Client: The target is an XRE family transcriptional regulator from Vibrio, possibly just one domain of it.

Target sequence: MQKISRIVAVLRRFRELAGLSQEQMANKTGISISTLQRIESGVVEMKLSQLEKYMKVLNITLIDIDMATQKGDYVLEKDIAAASRLLTAKERRALLRFISDLRE

Starting binder: MSEKEKEEKKEKMLKKTARNIKQLSDLIDSIEKDVEKNPSEPLDDLLASLYGIRSILYRLYEAAENGNEVMAKFYASLLQ

This is the structural model for those sequences.
């Protein structure tokens, strides 16, 4: 199994989320279906110009790709527990309400 | 789905996200003032997490505003 870059893996995931087959993506980007298949399987490296075509078709930015490739982990529950006694009662209530509203 | 129904769904998402951003920003402002008075590593760590959530909310708002349902679903999933 060939290893693909994190950026290519993200772009493939976004293509799938958009409901586009590889053939449909090839048609929209102008990249040949054989080349596109090789890119997504890791056989051929993606050129910058091909990345830009993916981004245009998917309507995504470099920031979107960056956020999707990061495995940065905020541990909200741990941070709340550690900070709880340092917050005012009003702040604790606002935080809990915010979390509840966010998950609604 | 009709054009009217799509526009109403978009408006509901934008309003909810804007409310979430406002709630979070007010909370961040309050905690930042506490840190200014009494610096504390646990409060700094909490602020960092809250800043991250706000960044995701800004991205969600932008995606929804632009009609990018794929990215809106993606950013919403990060808030679960």
């Amino acid at each position: 199994m060939q290893k693909i870059s994190r950026i290519v893996a993200v772009l493939r995931r976004f293509r799938e989320l958009a409901g586009l087959s590889q053939e449909q993506m090839a048609n929209k980007t102008g990249i040949s279906i054989s080349t596109l298949q090789r890119i997504e399987s890791g056989v051929v490296e993606m050129k910058l110009s091909q990345l830009e075509k993916y981004m245009k078709v998917l309507n995504i930015t470099l920031i979107d790709i960056d956020m999707a490739t990061q495995k940065g982990d905020y541990v909200l529950e741990k941070d709340i527990a550690a900070a709880s006694r340092l917050l005012t009662a009003k702040e604790r209530r606002a935080l809990l309400r915010f979390i509840s509203d966010l998950r609604e | 789905m009709s054009e009217k129904e799509k526009e109403e769904k978009k408006e509901k998402m934008l309003k909810k996200t804007a409310r979430n951003i406002k709630q979070l920003s007010d909370l961040i402002d309050s905690i930042e003032k506490d840190v200014e008075k009494n610096p504390s590593e646990p409060l700094d760590d909490l602020l960092a997490s809250l800043y991250g959530i706000r960044s995701i909310l800004y991205r969600l708002y932008e995606a929804a505003e632009n009609g990018n349902e794929v990215m809106a679903k993606f950013y919403a999933s990060l808030l679960q």

Consultant: The structures here are computed rather than measured, so every effect on binding is a prediction.

Client: What happens if the binder takes N20L, E36K and P42E?

Consultant: Asn20 rests on target Leu102, Glu36 has no steady partner, and Pro42 lies against target Ala82, Ala83 and Leu86. The mutant ranks about level with its parent, the starting design, which stays. Leu20 additionally reaches target Phe98 and Asp101, Lys36 stays free, and Glu42 keeps proline's partners. The broader contact brings no apparent net benefit.

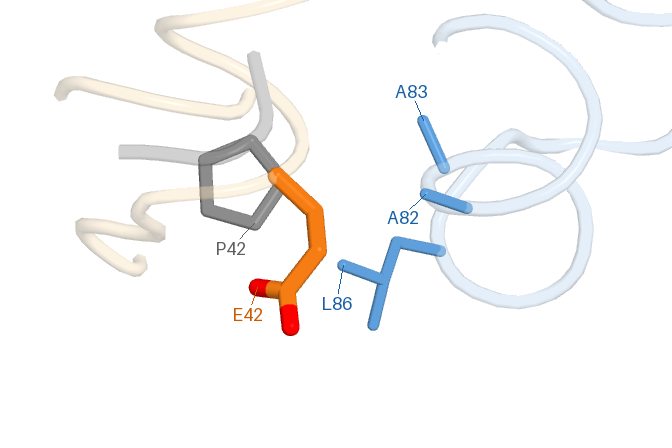
P42E beside target Ala82, Ala83 and Leu86, with the old side chain gray, the new one orange and target residues blue. Dashes in these pictures mark polar contacts in a single prediction; only those that persist from model to model count as bonds in the text.

Client: How about L43H, S55P and Y75F?

Consultant: Leu43 meets target Leu86 and Leu87, Ser55 grazes target Met67, and Tyr75 lies on Met67 while hydrogen-bonding to target Asp64. These edits are predicted to destabilize the complex and are dropped. His43 bonds to the Leu86 backbone but leaves Leu87, and Phe75 keeps only Met67. Pro55 has no steady contact and may distort the second helix, since proline lacks a backbone hydrogen-bond donor.

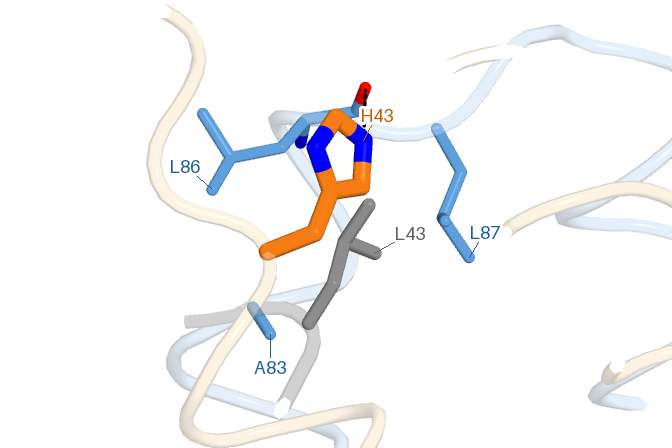
L43H with target Ala83, Leu86 and Leu87.

Client: And Y75F with I31V and G67N?

Consultant: Besides Tyr75's contacts, this involves Ile31, which touches target Leu87, and Gly67, a loop residue without a steady partner. The modelled interaction is essentially unchanged, so the parent stays. Val31 only brushes Leu87, Asn67 skims target Asn59, and Phe75 still covers Met67. The tyrosine hydroxyl looks dispensable, perhaps because binder Asn68 now bonds to target Asp64.

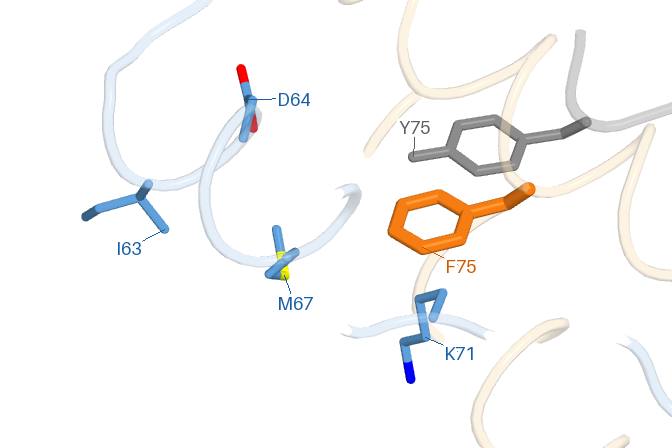
Y75F with target Ile63, Asp64, Met67 and Lys71.

Client: What do I31L, L46T and M71L do?

Consultant: Ile31 touches target Leu87, Leu46 nestles among target Asp79, Ile80, Ala83 and Leu87, and Met71 covers target Phe14, Ile60 and Asp64. The ranking hardly moves, and nothing is kept. Leu71 preserves methionine's contacts, as suits a similarly sized hydrophobic residue. Leu31 and Thr46 make only glancing contact, and it is unclear why that costs so little.

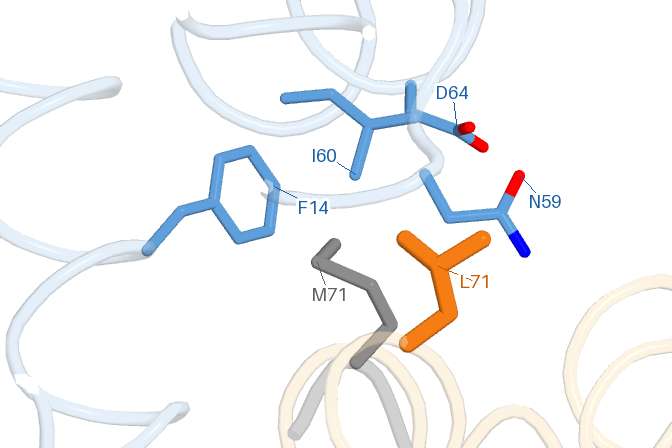
M71L with target Phe14, Asn59, Ile60 and Asp64.

Client: Suppose we make D34V, S49M and Y75K.

Consultant: Asp34 sits near the like charge of target Glu91, Ser49 hydrogen-bonds to target Asp79, and Tyr75 engages Asp64 and Met67. This mutant ranks far lower and is discarded. It has no reliable pose from which to read contacts. Methionine cannot replace serine's hydroxyl and lysine lacks a ring to lay on Met67, which might outweigh any relief of charge repulsion.

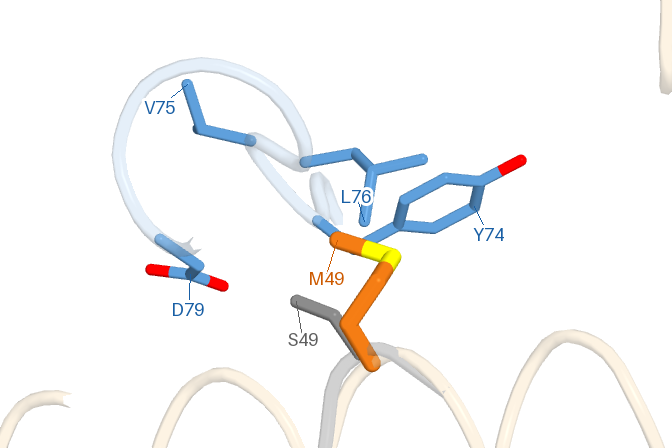
S49M overlaid on the parent's pose, with target Tyr74, Val75, Leu76 and Asp79.

Client: Where do L24V, L43M and L50R lead?

Consultant: Leu24 presses on target Phe98, Leu43 on target Leu86 and Leu87, and Leu50 lightly touches target Leu76 and Leu95. The modelled interaction gets much weaker, with no dependable pose, so the parent stands. Arginine may put a charge in greasy surroundings, and valine may fall short of Phe98, but the effects cannot be separated.

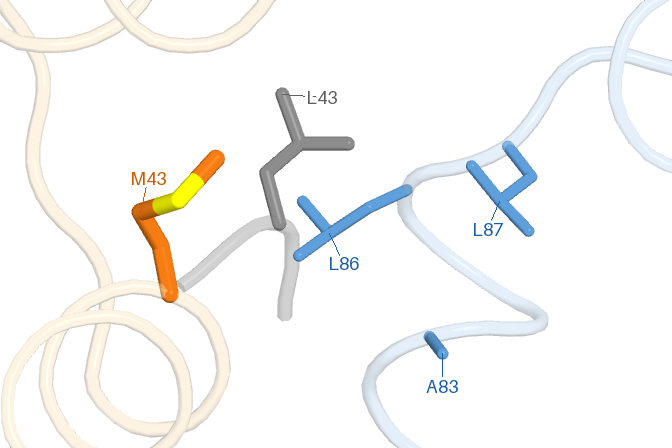
L43M with target Ala83, Leu86 and Leu87.

Client: What about Q23M, L46V and L50N?

Consultant: Gln23 hydrogen-bonds to target Asp101, while Leu46 and Leu50 face the patch around target Ile80, Leu87 and Leu95. The combination is predicted to destabilize the complex severely and is set aside. Its placement is uncertain. Methionine would forfeit the hydrogen bond, and this second polar replacement for Leu50 hints that the position needs a hydrophobic side chain.

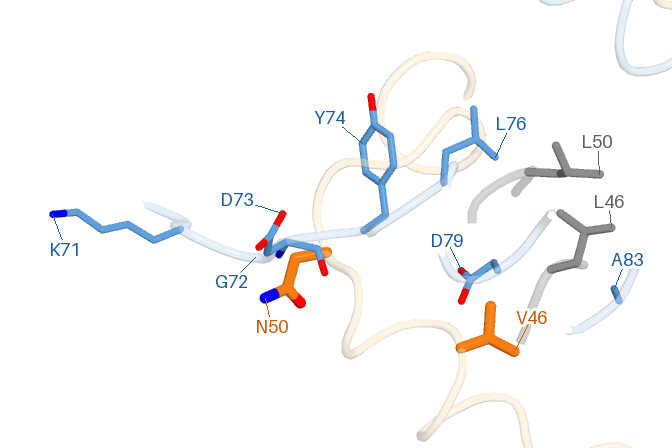
L46V and L50N overlaid on the parent's pose, with target Lys71, Gly72, Asp73, Tyr74, Leu76, Asp79 and Ala83.

Client: How does the binder respond to I56L, M71W and Y75N?

Consultant: Ile56 grazes target Met67, Met71 covers target Phe14, Ile60 and Asp64, and Tyr75 engages Asp64 and Met67. The mutant ranks lower, leaving the parent in place. Leu56 settles onto Met67, but Trp71 loses Ile60 and Asn75 has no steady contact. Tryptophan may be too bulky here, and asparagine too short and polar to replace a ring.

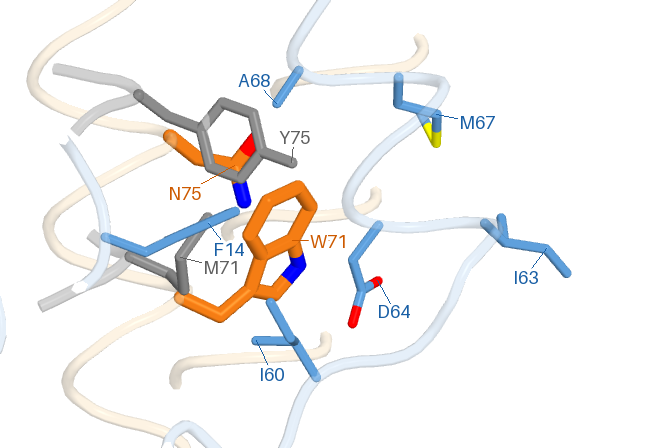
M71W and Y75N with target Phe14, Ile60, Ile63, Asp64, Met67 and Ala68.

Client: And S40A, R59K and F74L?

Consultant: Ser40 skims target Leu86, Arg59 lies along target Met67, and Phe74 contacts target Phe14 and Ala68. The modelled interaction holds about steady, and the edits are not adopted. Ala40 and Lys59 keep the same partners, while Leu74 retains Phe14 and trades Ala68 for target Leu17. Hydrophobic character may matter more than aromaticity there.

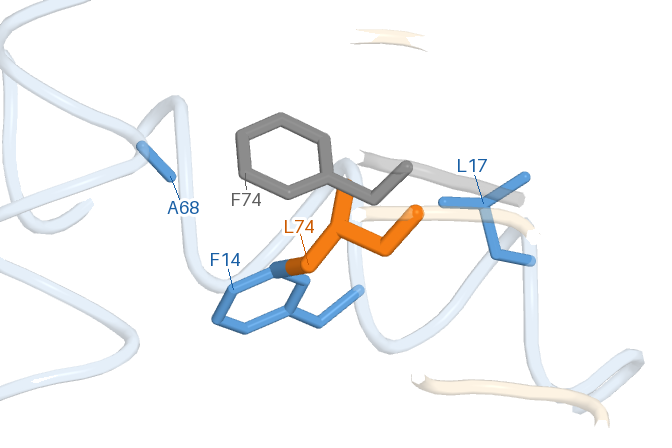
F74L with target Phe14, Leu17 and Ala68.

Client: What comes of L24K, V70I and L79V?

Consultant: Leu24 rests on target Phe98, Val70 on target Leu17 and Ala18, and Leu79 on target Leu102. The ranking falls sharply, so the parent remains. No trustworthy pose emerges. Burying lysine beside Phe98 is a plausible cause, though either of the subtler edits could contribute.

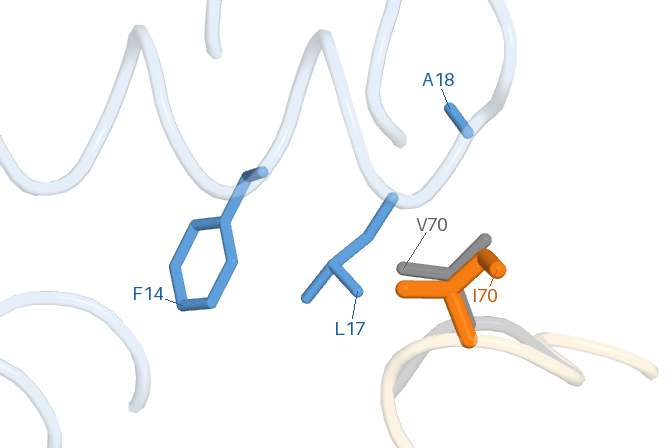
V70I overlaid on the parent's pose, with target Phe14, Leu17 and Ala18.

Client: What if I31V and Y75F come with L78E?

Consultant: Ile31 touches target Leu87, Tyr75 engages Asp64 and Met67, and Leu78 hydrogen-bonds through its backbone to target Tyr74. This set is predicted to stabilize the complex and becomes the parent. Glu78 keeps the backbone bond and adds a salt bridge to target Arg13. Val31 loosens on Leu87, Phe75 retains Met67, and binder Val70 gains target Phe14 and Ile60. Since I31V and Y75F were neutral alongside G67N, the new charge pair is the likeliest explanation.

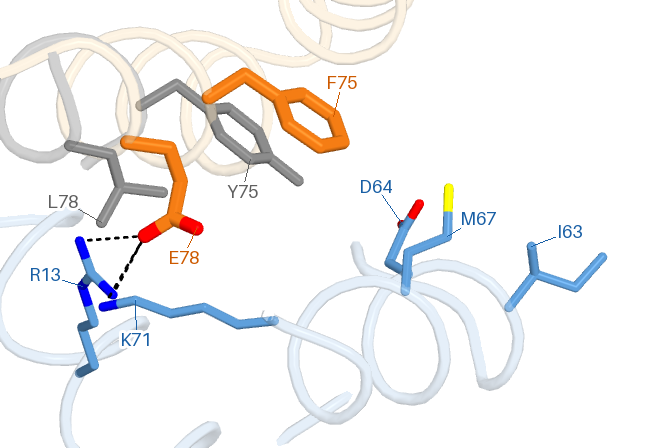
Y75F and L78E with target Arg13, Ile63, Asp64, Met67 and Lys71.

Client: On that parent, how do P42I, S77H and L79F fare?

Consultant: Pro42 lies against target Ala82, Ala83 and Leu86, Ser77 hydrogen-bonds to target Arg13, and Leu79 meets target Leu102. The mutant ranks much lower and is dropped. Yet those contacts all persist, with His77 adding target Leu17 and Phe79 bonding to the backbone of target Arg103. Binder Leu46 does lose target Ile80, but the contacts do not explain so large a decline.

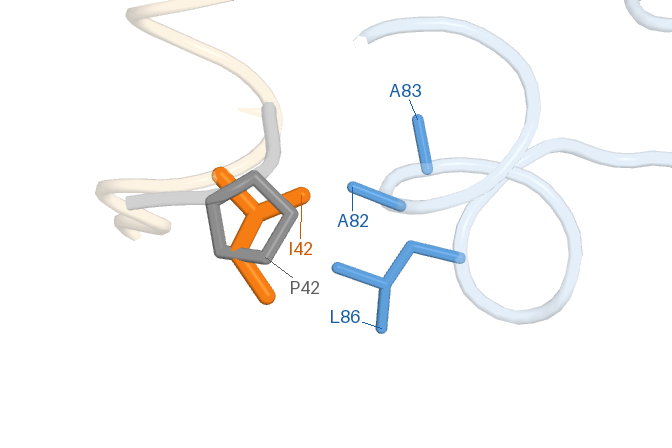
P42I with target Ala82, Ala83 and Leu86.

Client: What about L43S, E78P and L79I?

Consultant: Leu43 touches target Leu86, Glu78 holds target Arg13 and the Tyr74 backbone contact, and Leu79 meets target Leu102. The modelled interaction weakens greatly, and the parent is retained. The pose is unreliable, but proline cannot form the salt bridge and may disrupt the third helix, while serine offers Leu86 little hydrophobic surface.

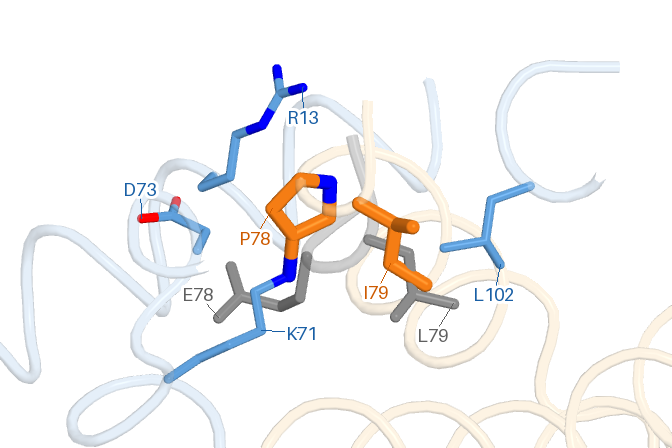
E78P and L79I with target Arg13, Lys71, Asp73 and Leu102.

Client: And L24Y, S30D and I53F?

Consultant: Leu24 presses on target Phe98, Ser30 hydrogen-bonds to target Glu91, and Ile53 sits among target Tyr74, Leu76 and Phe98. Together the edits are predicted to destabilize the complex heavily, so none is kept. Tyr24 stays on Phe98, but Phe53 loses it, suggesting the rings crowd this site. Asp30 gains a salt bridge to target Lys90, yet gives up the hydrogen bond and puts negative charge beside Glu91.

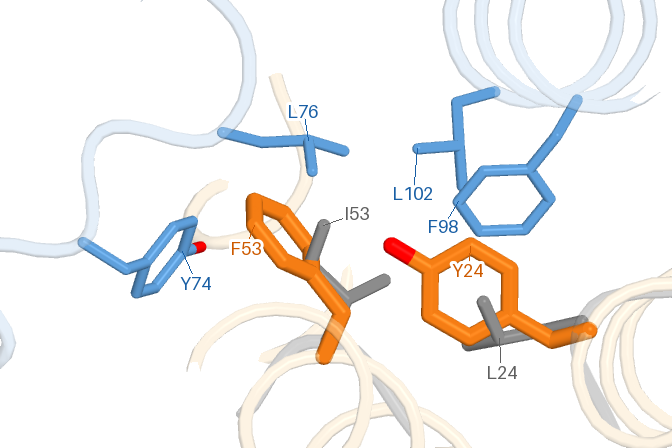
I53F and L24Y with target Tyr74, Leu76, Phe98 and Leu102.

Client: How about Y58D, R59K and N68L?

Consultant: Tyr58 has no steady partner, Arg59 lies along target Met67, and Asn68 skims target Asn59 and Asp64. The modelled interaction gets stronger, making this the new parent. Asp58 stays free, Lys59 keeps Met67, and Leu68 only brushes Asn59, so the edited sites explain little. Elsewhere, binder Leu27 gains target Ala94 and Phe98, and binder Leu50 gains target Leu95, although other contacts lapse. The helices may seat differently, but no single edit can be credited.

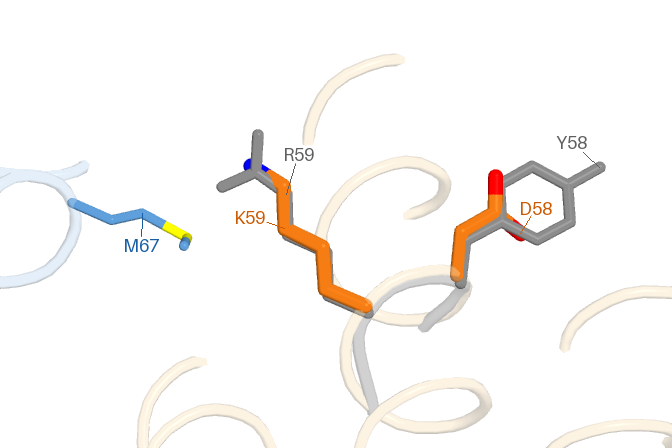
R59K and Y58D with target Met67.

Client: What follows from D34T, P42E and K73R?

Consultant: Asp34 is near target Glu91, Pro42 lies against target Ala82, Ala83 and Leu86, and Lys73 touches target Leu17. The mutant ranks about the same, so the parent continues. Thr34 replaces repulsion with a hydrogen bond, Arg73 adds a bond to the Leu17 backbone, and Glu42 keeps proline's partners. These gains may be offset by binder Leu27 leaving target Ala94 and Phe98.

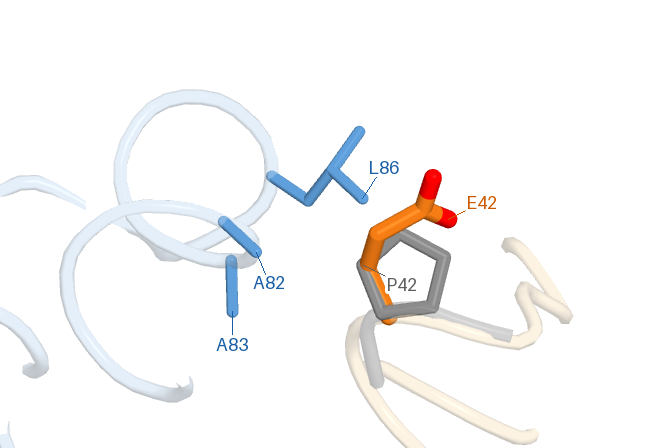
P42E with target Ala82, Ala83 and Leu86.

Client: Suppose the edits are N20D, L27F and L46F.

Consultant: Asn20 rests on target Leu102, Leu27 on target Ala94, Leu95 and Phe98, and Leu46 on target Asp79, Ile80 and Leu87. The modelled interaction gets weaker, and the edits are dropped. Asp20 makes only faint contact, near the like-charged target Asp101. Phe27 trades Phe98 for Glu91, and Phe46 trades Ile80 for Ala83 and Leu95. The larger rings may push the helices out of position.

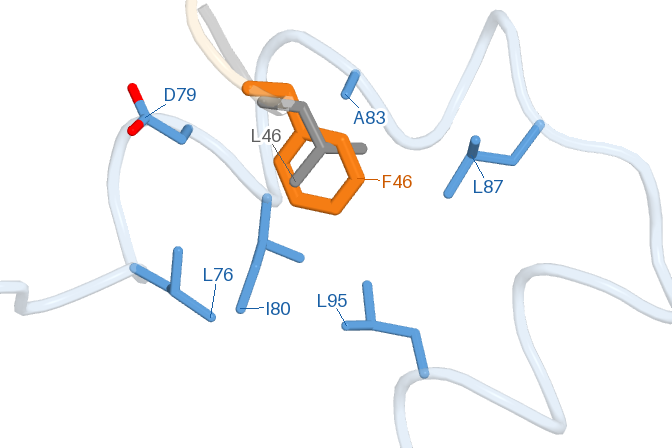
L46F with target Leu76, Asp79, Ile80, Ala83, Leu87 and Leu95.

Client: And S40G, L46V and L57F?

Consultant: Ser40 skims target Leu86, Leu46 contacts target Asp79, Ile80 and Leu87, and Leu57 meets target Leu102. This mutant ranks far lower and is not kept. Gly40 has no steady contact, Val46 touches only target Ala83, and Phe57 adds target Phe98. Threonine at 46 was tolerated earlier, so shortening alone is a doubtful explanation. A looser loop or crowding by Phe57 could contribute.

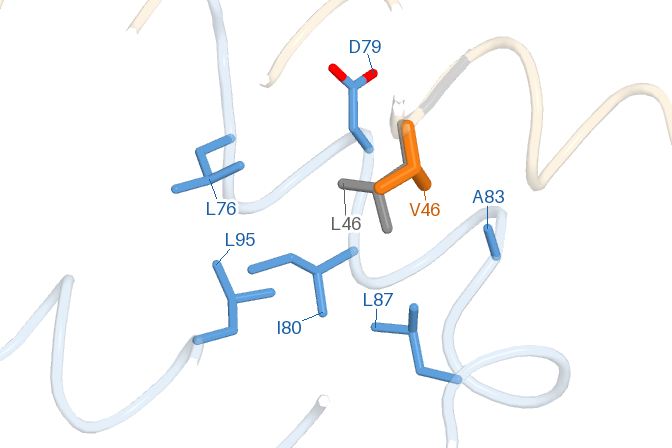
L46V with target Leu76, Asp79, Ile80, Ala83, Leu87 and Leu95.

Client: Which design comes out best?

Consultant: The one carrying I31V, Y58D, R59K, N68L, Y75F and L78E. It ranks far higher than the start, with a confidently predicted interface.

Final binder: MSEKEKEEKKEKMLKKTARNIKQLSDLIDSVEKDVEKNPSEPLDDLLASLYGIRSILDKLYEAAENGLEVMAKFFASELQ

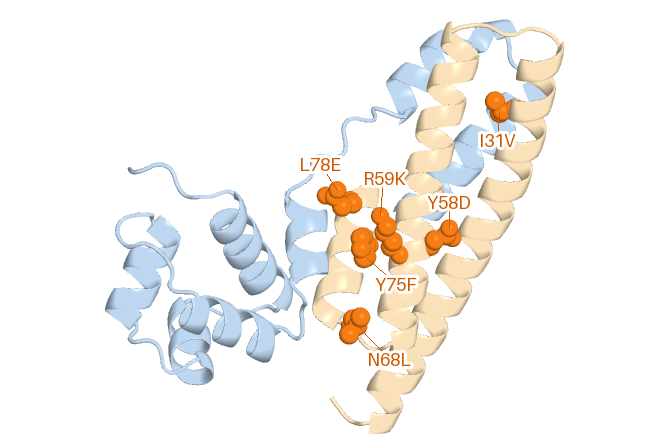
The whole final complex, with the target pale blue, the binder pale orange and side chains that differ from the start as orange spheres.

Client: So what does this target want from a binder?

Consultant: The predictions favor medium-sized aliphatic side chains at binder positions 24, 27, 43, 46, 50, 53, 57 and 79, covering the target surface that includes Leu76, Ile80, Leu86, Leu87, Leu95, Phe98 and Leu102. They also favor hydrophobic residues at binder positions 70, 71 and 74 around target Phe14, with leucine tolerated at the latter two, and an aromatic ring at 75 against target Met67.

Among polar contacts, the best-supported addition is binder Glu78 paired with target Arg13. The best design also hydrogen-bonds its Gln23, Ser30, Ser49 and Ser77 to target Asp101, Glu91, Asp79 and Arg13, respectively.

Because edits came in groups, the cautions are inferences. The predictions disfavor replacing binder Leu24, Leu43 or Leu79, putting polar residues at 50, adding bulky rings at 27, 46, 53, 57 or 71, introducing proline within helices, and placing new acidic residues beside target Glu91 or Asp101.